A phenylalanine near the N terminus of the target, a bacterial DinB superfamily protein, offers an aromatic ring in a site formed largely by helices and loops. An 86-residue minibinder is modelled against this site, meeting it mainly through its second and third helices. Every structure here is a prediction, and each statement about binding is deduced from those models, with no measurement behind it.

Target sequence: MARWPWFERPFRFDYPASKFPELLERWRGTPARLEERLAGVGDEAAARSDGRGWSIKQNVGHLIDLDYLPVRRLGEILAGEATLVAADLTNRRTNEGDHNARPLADLLADFRRGRMAGAAKFEAVPESDWGRAALHPRLKQPMRIVDILHFDSEHDDYHLGRIAELLRTL

Starting binder sequence: GLEEEVRAMLALIKEVLADDPENKDEAEEILRVIAAKKTRLGELEAAGDPADAAEIERLRGQIKAYEKDLQDIIGYQQEQNRKRAQ

Predicted starting complex, target first:
């Protein structure tokens, strides 16, 4: 069964900014979910593709490669920018990286380190700023600081779903 | 028309991204989004209701953004294919 495609997903952002603390915990929690799901997976298995796309290592590396975006966008909103930076949808950072050559444990550790640093930055945002927004360049709708956490958590979940699919075929 | 445009673009995606299934799937998803939004835009333009003006402008902006993303994906892969052939 096909997973729900990422680029077809609508985002309404119709919750109050006070949802920020629980969305931060969701976003902060992705490294723990990956580490639990990938416990005991060997490096050769994690480097294999199922013939339909990226390996487990490439999926984890993709999350590493894009993890700068939430923090960059947070900074843009706090600086008063009208429009958020666009993601690079060519995936060149992942495609040109050599994630399959790295130990899975190192990829997971790098992801945790980067995500925890990002979470600390979001945690420092005062409640009065949680609802500040800028325009998302593709969706053409406001994205608040709280919405960055929701949007990126949805992206995390999409790739966790790809990883779960790969685990079923190992 | 739109159907011919989509068919031509789908054929290009399948040719250029044949060996890159992750990017191929992504490009096909983006193409489906573009097609759906162009269909919706056409419906609103045909209805001619002034109350739809903001949604029409938003759809046009979205379509342009998705089209740029699709062209970037294809262009990047065309360059990678040229390098691999060397």
């Amino acid at each position: 069964m096909a997973r729900w495609p990422w680029f077809e997903r609508p985002f309404r952002f119709d919750y109050p900014a006070s949802k920020f603390p629980e969305l931060l915990e969701r976003w902060r929690g992705t490294p723990a979910r990956l580490e639990e799901r990938l416990a005991g997976v060997g490096d050769e298995a994690a480097a294999r593709s199922d013939g339909r796309g990226w390996s487990i290592k490439q999926n984890v590396g993709h999350l590493i490669d894009l993890d700068y975006l939430p923090v960059r966008r947070l900074g843009e909103i706090l600086a008063g920018e009208a429009t958020l930076v666009a993601a690079d949808l060519t995936n060149r950072r992942t495609n040109e990286g050599d994630h399959n050559a790295r130990p899975l444990a190192d990829l997971l550790a790098d992801f945790r380190r980067g995500r925890m640093a990002g979470a600390a930055k979001f945690e420092a945002v005062p409640e009065s700023d949680w609802g500040r927004a800028a325009l998302h360049p593709r969706l053409k709708q406001p994205m608040r600081i709280v919405d960055i956490l929701h949007f990126d958590s949805e992206h995390d979940d999409y790739h966790l779903g790809r990883i779960a699919e790969l685990l079923r075929t190992l | 028309g739109l159907e011919e445009e989509v068919r031509a673009m789908l054929a290009l995606i399948k040719e250029v991204l044949a060996d890159d299934p992750e990017n191929k799937d992504e490009a096909e998803e983006i193409l489906r989004v573009i097609a759906a939004k162009k269909t919706r835009l056409g419906e609103l333009e045909a209805a001619g209701d002034p109350a739809d003006a903001a949604e029409i402008e938003r759809l046009r902006g979205q379509i342009k953004a998705y089209e740029k993303d699709l062209q970037d994906i294809i262009g990047y892969q065309q360059e990678q294919n040229r390098k691999r052939a060397q």

All substitutions are in the binder, and each mutant is compared with the parent, the best design up to that point.

V33R is predicted to diminish binding sharply. In the parent, V33 on helix 2 rests against target E8. Arginine could in principle pair with that glutamate, but the mutant has no reliably modelled binding mode, which suggests that the long side chain does not fit.

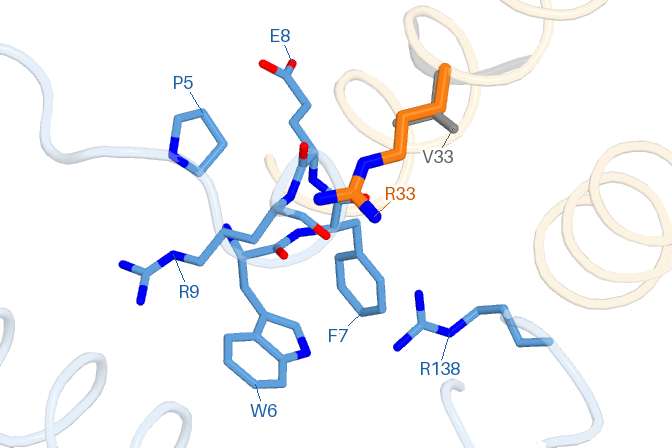
V33R overlaid on the parent's pose near target F7, E8 and R9, with the old side chain in gray, the new one in orange and target residues in blue. The close-ups each come from a single predicted structure, whose polar contacts are dashed; a bond that most other predictions lack is treated as absent in the text.

The double mutant V33H/D69F is predicted to be strongly deleterious. The parent's V33 meets target E8 and its D69, on helix 3, meets target L89, whereas the mutant cannot be placed with confidence. Either substitution could be responsible, although a second failure with a larger residue at position 33 is consistent with crowding there.

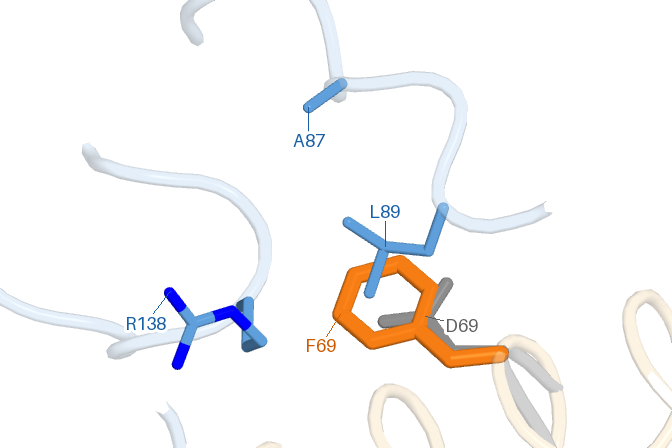
D69F overlaid on the parent's pose near target A87, L89 and R138.

Combining N23M with Y76F is predicted to diminish binding. On helix 3, F76 still lies against target T90 and R92, but lacks the hydroxyl that hydrogen bonds to target E96. Position 23 on helix 2 only grazes the target before and after. The lost bond is a plausible cause, but the substitutions are not tested separately.

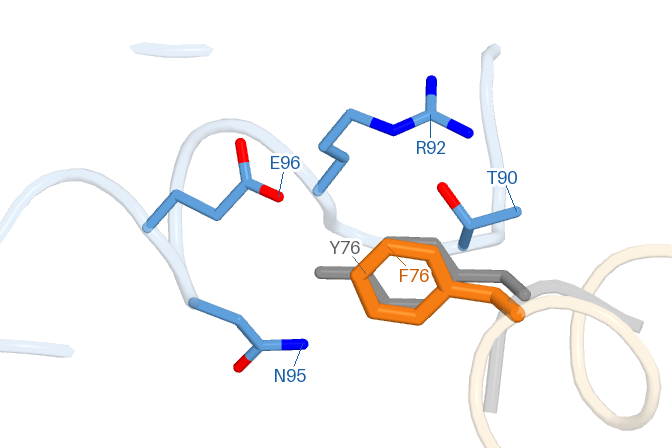
Y76F beside target T90, R92, N95 and E96.

E29Q is predicted to boost binding, and this mutant becomes the parent. The helix 2 side chain stays against target P5 and F7 and adds hydrogen bonds to the backbone of target W6 and F7. The likely reason is that an amide can donate hydrogen bonds, which a carboxylate cannot. Binder P21, N23 and R32 also gain contacts with target G53, T90 and E8, respectively.

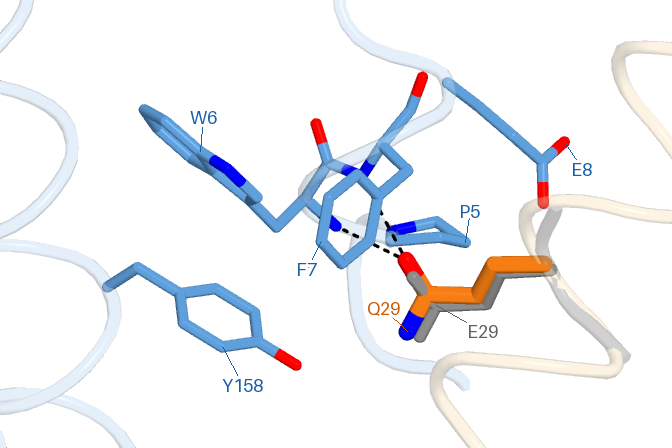
E29Q with target P5, W6, F7 and Y158.

The E22I mutant is predicted to be deleterious. Near the start of helix 2, isoleucine still covers target G53 and W54, but it cannot make the glutamate's hydrogen bond to the W54 backbone, which probably explains the decline. Binder P21 and R32 also lose their close packing against target G53 and E8.

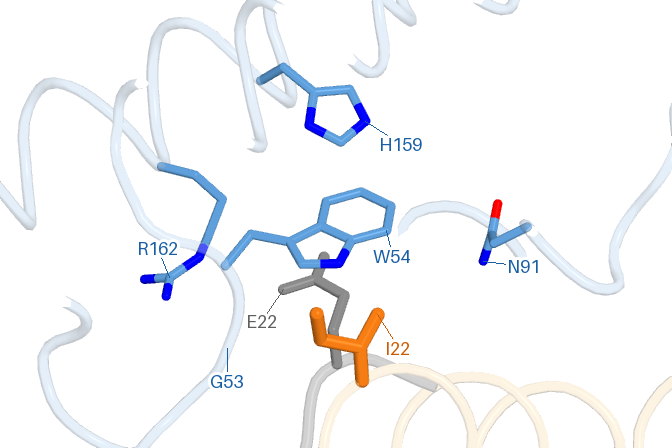
E22I with target G53, W54, H159 and R162.

Together, R58L and Q80R are predicted to be beneficial, and both are carried forward. On helix 3, L58 trades hydrogen bonds with target Q141 and the K140 backbone for packing against K140, whose long aliphatic stem may suit leucine. Binder Q80 only brushes target E96, while R80 lies against target N95. Binder N23 shifts its hydrogen bonding from target T90 and N91 to N95. Neither substitution can be credited alone.

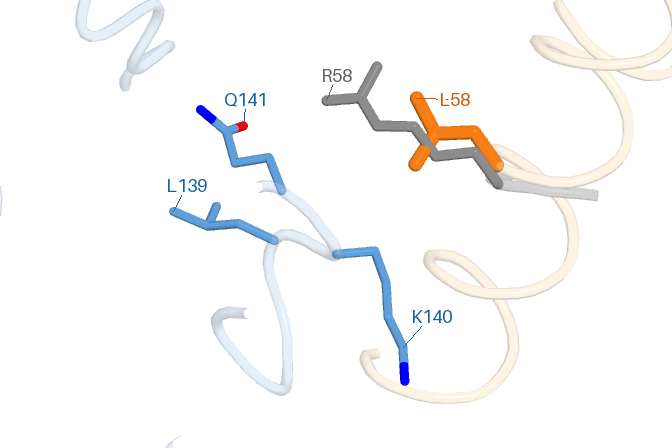
R58L beside target L139, K140 and Q141.

I30T is predicted to diminish binding. The parent's I30, on helix 2, sits against target F7, which threonine scarcely reaches. A smaller, more polar side chain is presumably a poorer partner for the ring.

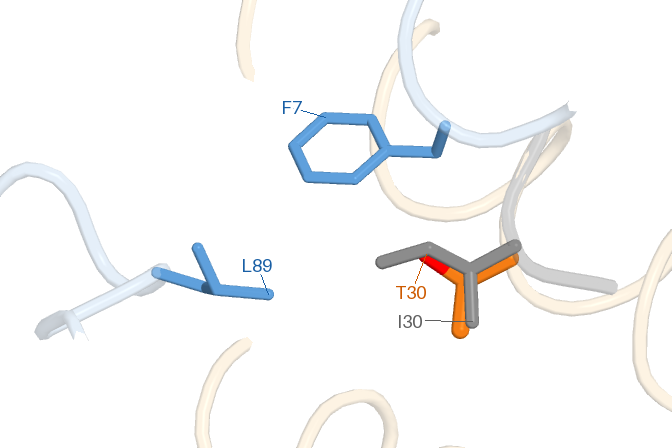
I30T near target F7 and L89.

For E22Q, the prediction is a boost in binding, and the substitution is retained. Glutamine keeps the glutamate's contacts with target G53 and W54, including the backbone hydrogen bond. Nearby, binder P21 reaches target G51 and N23 switches back from target N95 to T90 and N91, while binder R80 leaves N95. The contacts at position 22 do not explain the gain, though a neutral amide may be cheaper to bury than a charge.

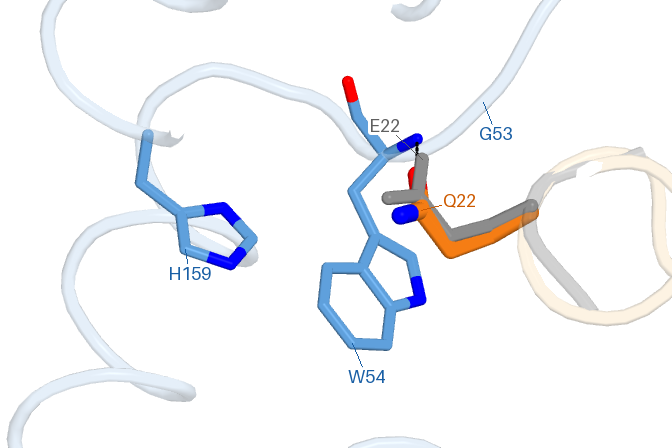
E22Q with target G53, W54 and H159.

I30V is predicted to be neutral, so the parent keeps isoleucine. Valine preserves the contact with target F7. Since it is about the size of threonine, the comparison suggests that nonpolar character matters more here than length.

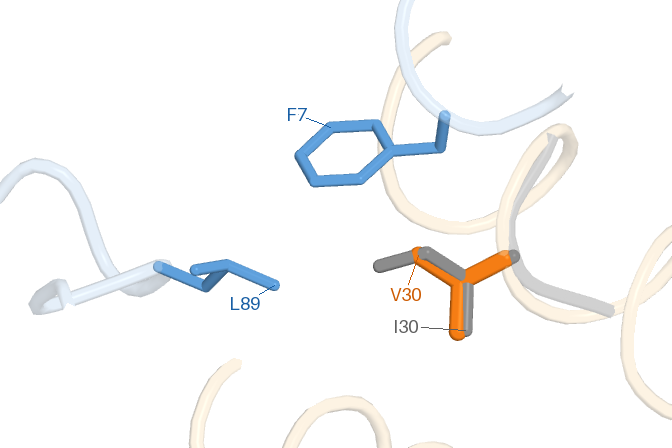
I30V near target F7 and L89.

Y66G leaves predicted binding essentially unchanged and is not kept. Glycine gives up both the packing and the hydrogen bond between this helix 3 tyrosine and target R138. A bond that the parent's Q29 now makes to target Y158 also disappears. These interactions apparently contribute little on balance.

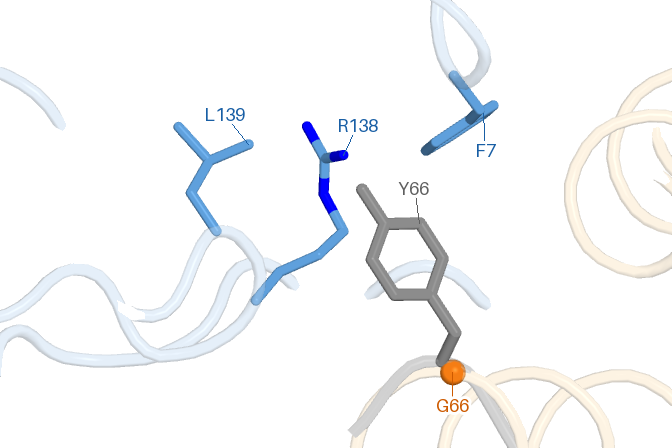
Y66G near target F7, R138 and L139.

The D69H mutant is predicted to be neutral, and the parent stands. Histidine maintains the aspartate's contact with target L89 and extends to target R138, while binder R80 regains target N95. The added contacts bring no evident advantage.

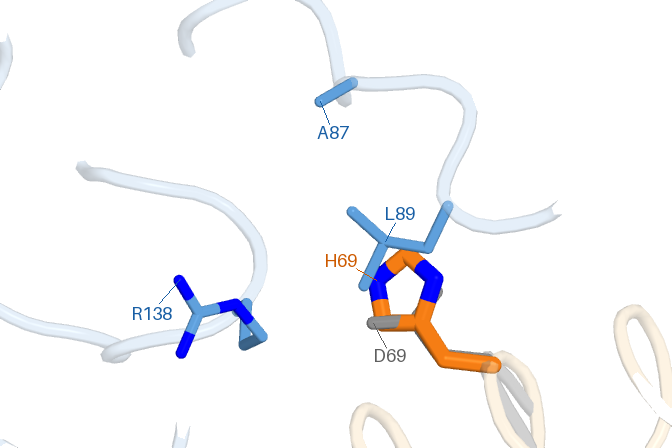
D69H with target A87, L89 and R138.

Q29W is predicted to be highly deleterious. Tryptophan touches target P5 and E8, but loses the glutamine's packing against target F7 and its hydrogen bonds to target Y158 and the W6 and F7 backbone. Binder P21 and N23 lose contacts too, suggesting that the bulky ring disturbs the seating of helix 2.

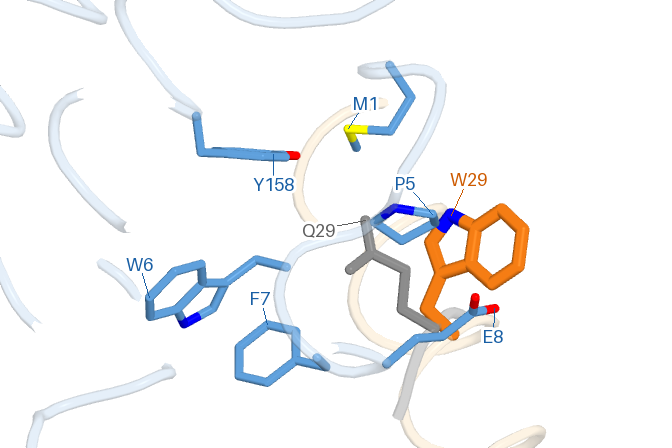
Q29W with target P5, W6, F7, E8 and Y158.

Y66D has little predicted effect and is not carried forward. Despite its complementary charge, aspartate makes only marginal contact with target R138, the tyrosine's partner. Binder R80 gains target N95, and R32 loses its packing against target E8. As with glycine, the aromatic ring appears dispensable.

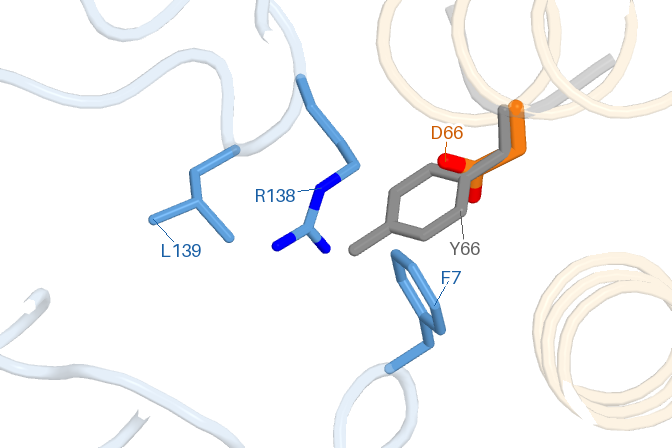
Y66D near target F7, R138 and L139.

Pairing Q29I with L58A is predicted to diminish binding greatly. Isoleucine retains only target P5 among the glutamine's partners, and alanine no longer reaches target K140. Binder P21 and R32 also lose packing, and a new bond from binder Y66 to the target F7 backbone does not compensate. The Q29W result points to loss of the amide as a likely cause, but L58A may contribute.

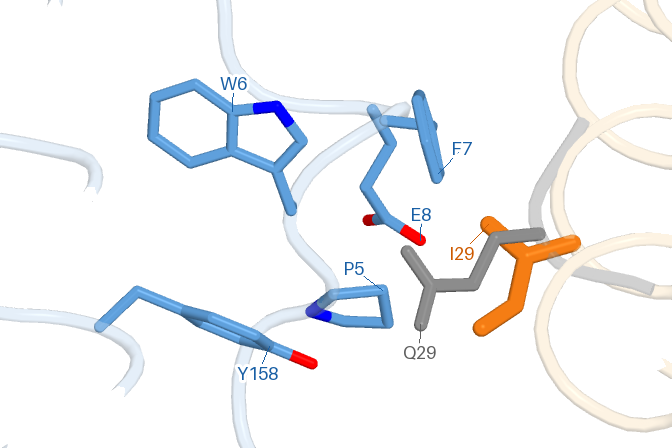
Q29I with target P5, W6, F7 and Y158.

The Q22R/E26A mutant is predicted to be deleterious. R22 still touches target W54, but loses the bond to its backbone and the contact with target G53. One turn along helix 2, A26 stays against target F7 without the glutamate's bond to target N91. Binder P21 and Q29 also lose contacts. The missing W54 bond echoes E22I, though the effects of the two substitutions cannot be separated.

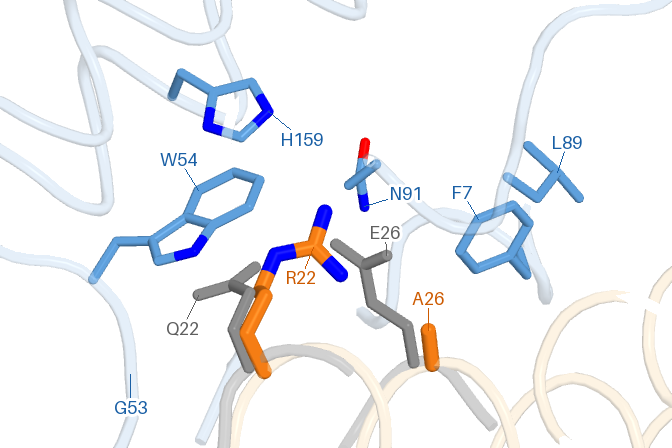
Q22R and E26A with target F7, G53, W54 and N91.

D20L and D69G are jointly predicted to boost binding, and both pass into the parent. In the loop before helix 2, L20 replaces a hydrogen bond to target N95 with packing, and binder N23 gains a bond to that asparagine. G69 all but loses the aspartate's contact with target L89. The benefit may come from the rearrangement around N95, from removing a charge beside the nonpolar L89, or from both.

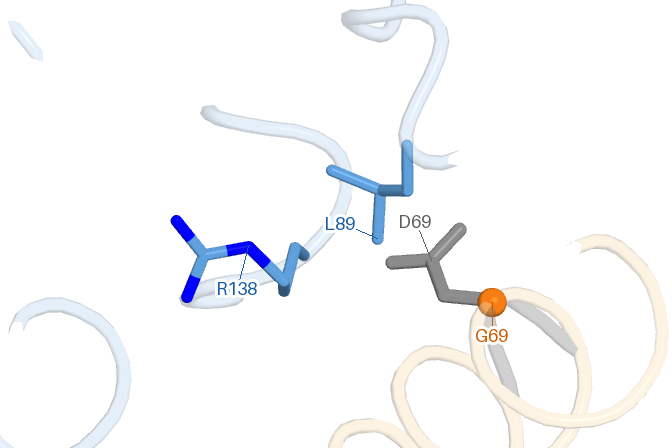
D69G near target L89 and R138.

E26M is predicted to be neutral and is not retained. Methionine keeps the contact with target F7 and exchanges the hydrogen bond to target N91 for packing against N91 and L89. The new nonpolar contact may offset the lost bond.

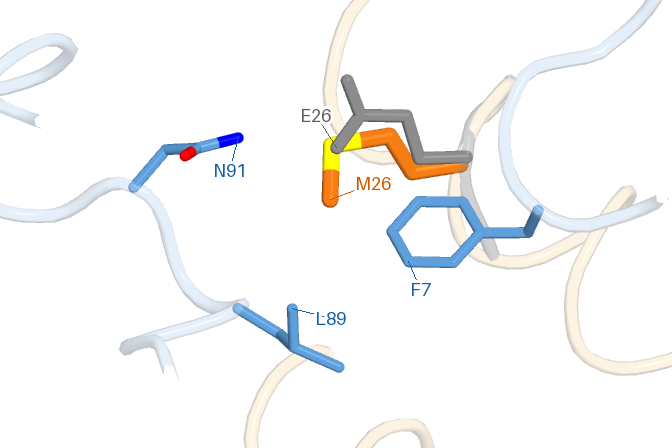
E26M with target F7, L89 and N91.

With Y66A, predicted binding stays about level with the parent, which remains in place. Alanine makes no consistent contact with the target, and both it and the neighbouring binder A65 lose touch with target R138. This agrees with the glycine and aspartate mutants at this position.

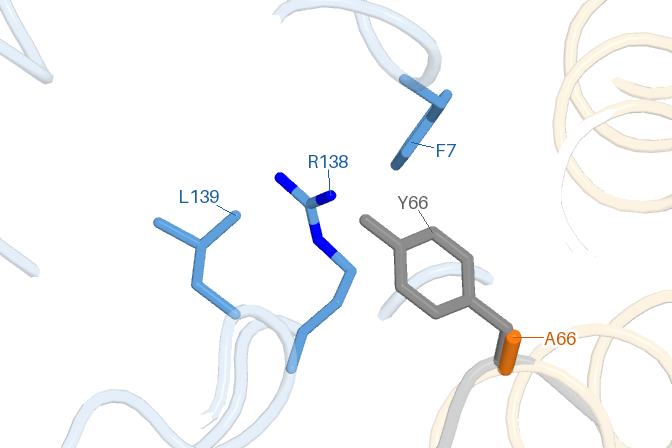
Y66A near target F7, R138 and L139.

The best design of the series carries D20L, E22Q, E29Q, R58L, D69G and Q80R. It is predicted to bind far better than the starting design, and its interface is modelled with confidence.

Final binder sequence: GLEEEVRAMLALIKEVLADLPQNKDEAEQILRVIAAKKTRLGELEAAGDPADAAEIELLRGQIKAYEKGLQDIIGYQQERNRKRAQ

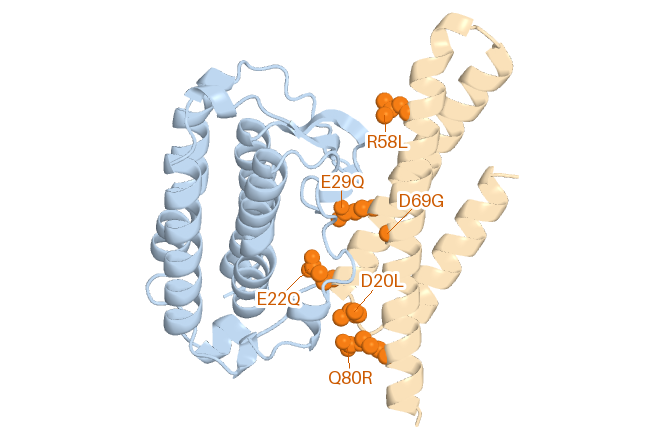
The final complex, with the target in pale blue, the binder in pale orange and the side chains that differ from the start as orange spheres.

The predictions favor a binder whose helix 2 presents neutral amides to the target's backbone: Q29 to target W6 and F7, and Q22 to target W54. Glutamine outperforms glutamate at both positions, and every mutant that loses these backbone bonds fares worse. The models also favor a nonpolar isoleucine or valine at position 30 against target F7, and a compact residue such as valine at position 33 beside target E8.

Support is less direct for leucines at binder positions 20 and 58, glycine at 69, arginine at 80 and the hydrogen-bonding N23 and Y76, because it comes from paired substitutions. Binder position 66 tolerates small or acidic residues and position 26 accepts methionine, while extra contact with target R138 offers no predicted gain. The choices to avoid are bulky or hydrophobic residues at position 29, large ones at 33, a polar one at 30, and any side chain at 22 that gives up the bond to the target's W54 backbone.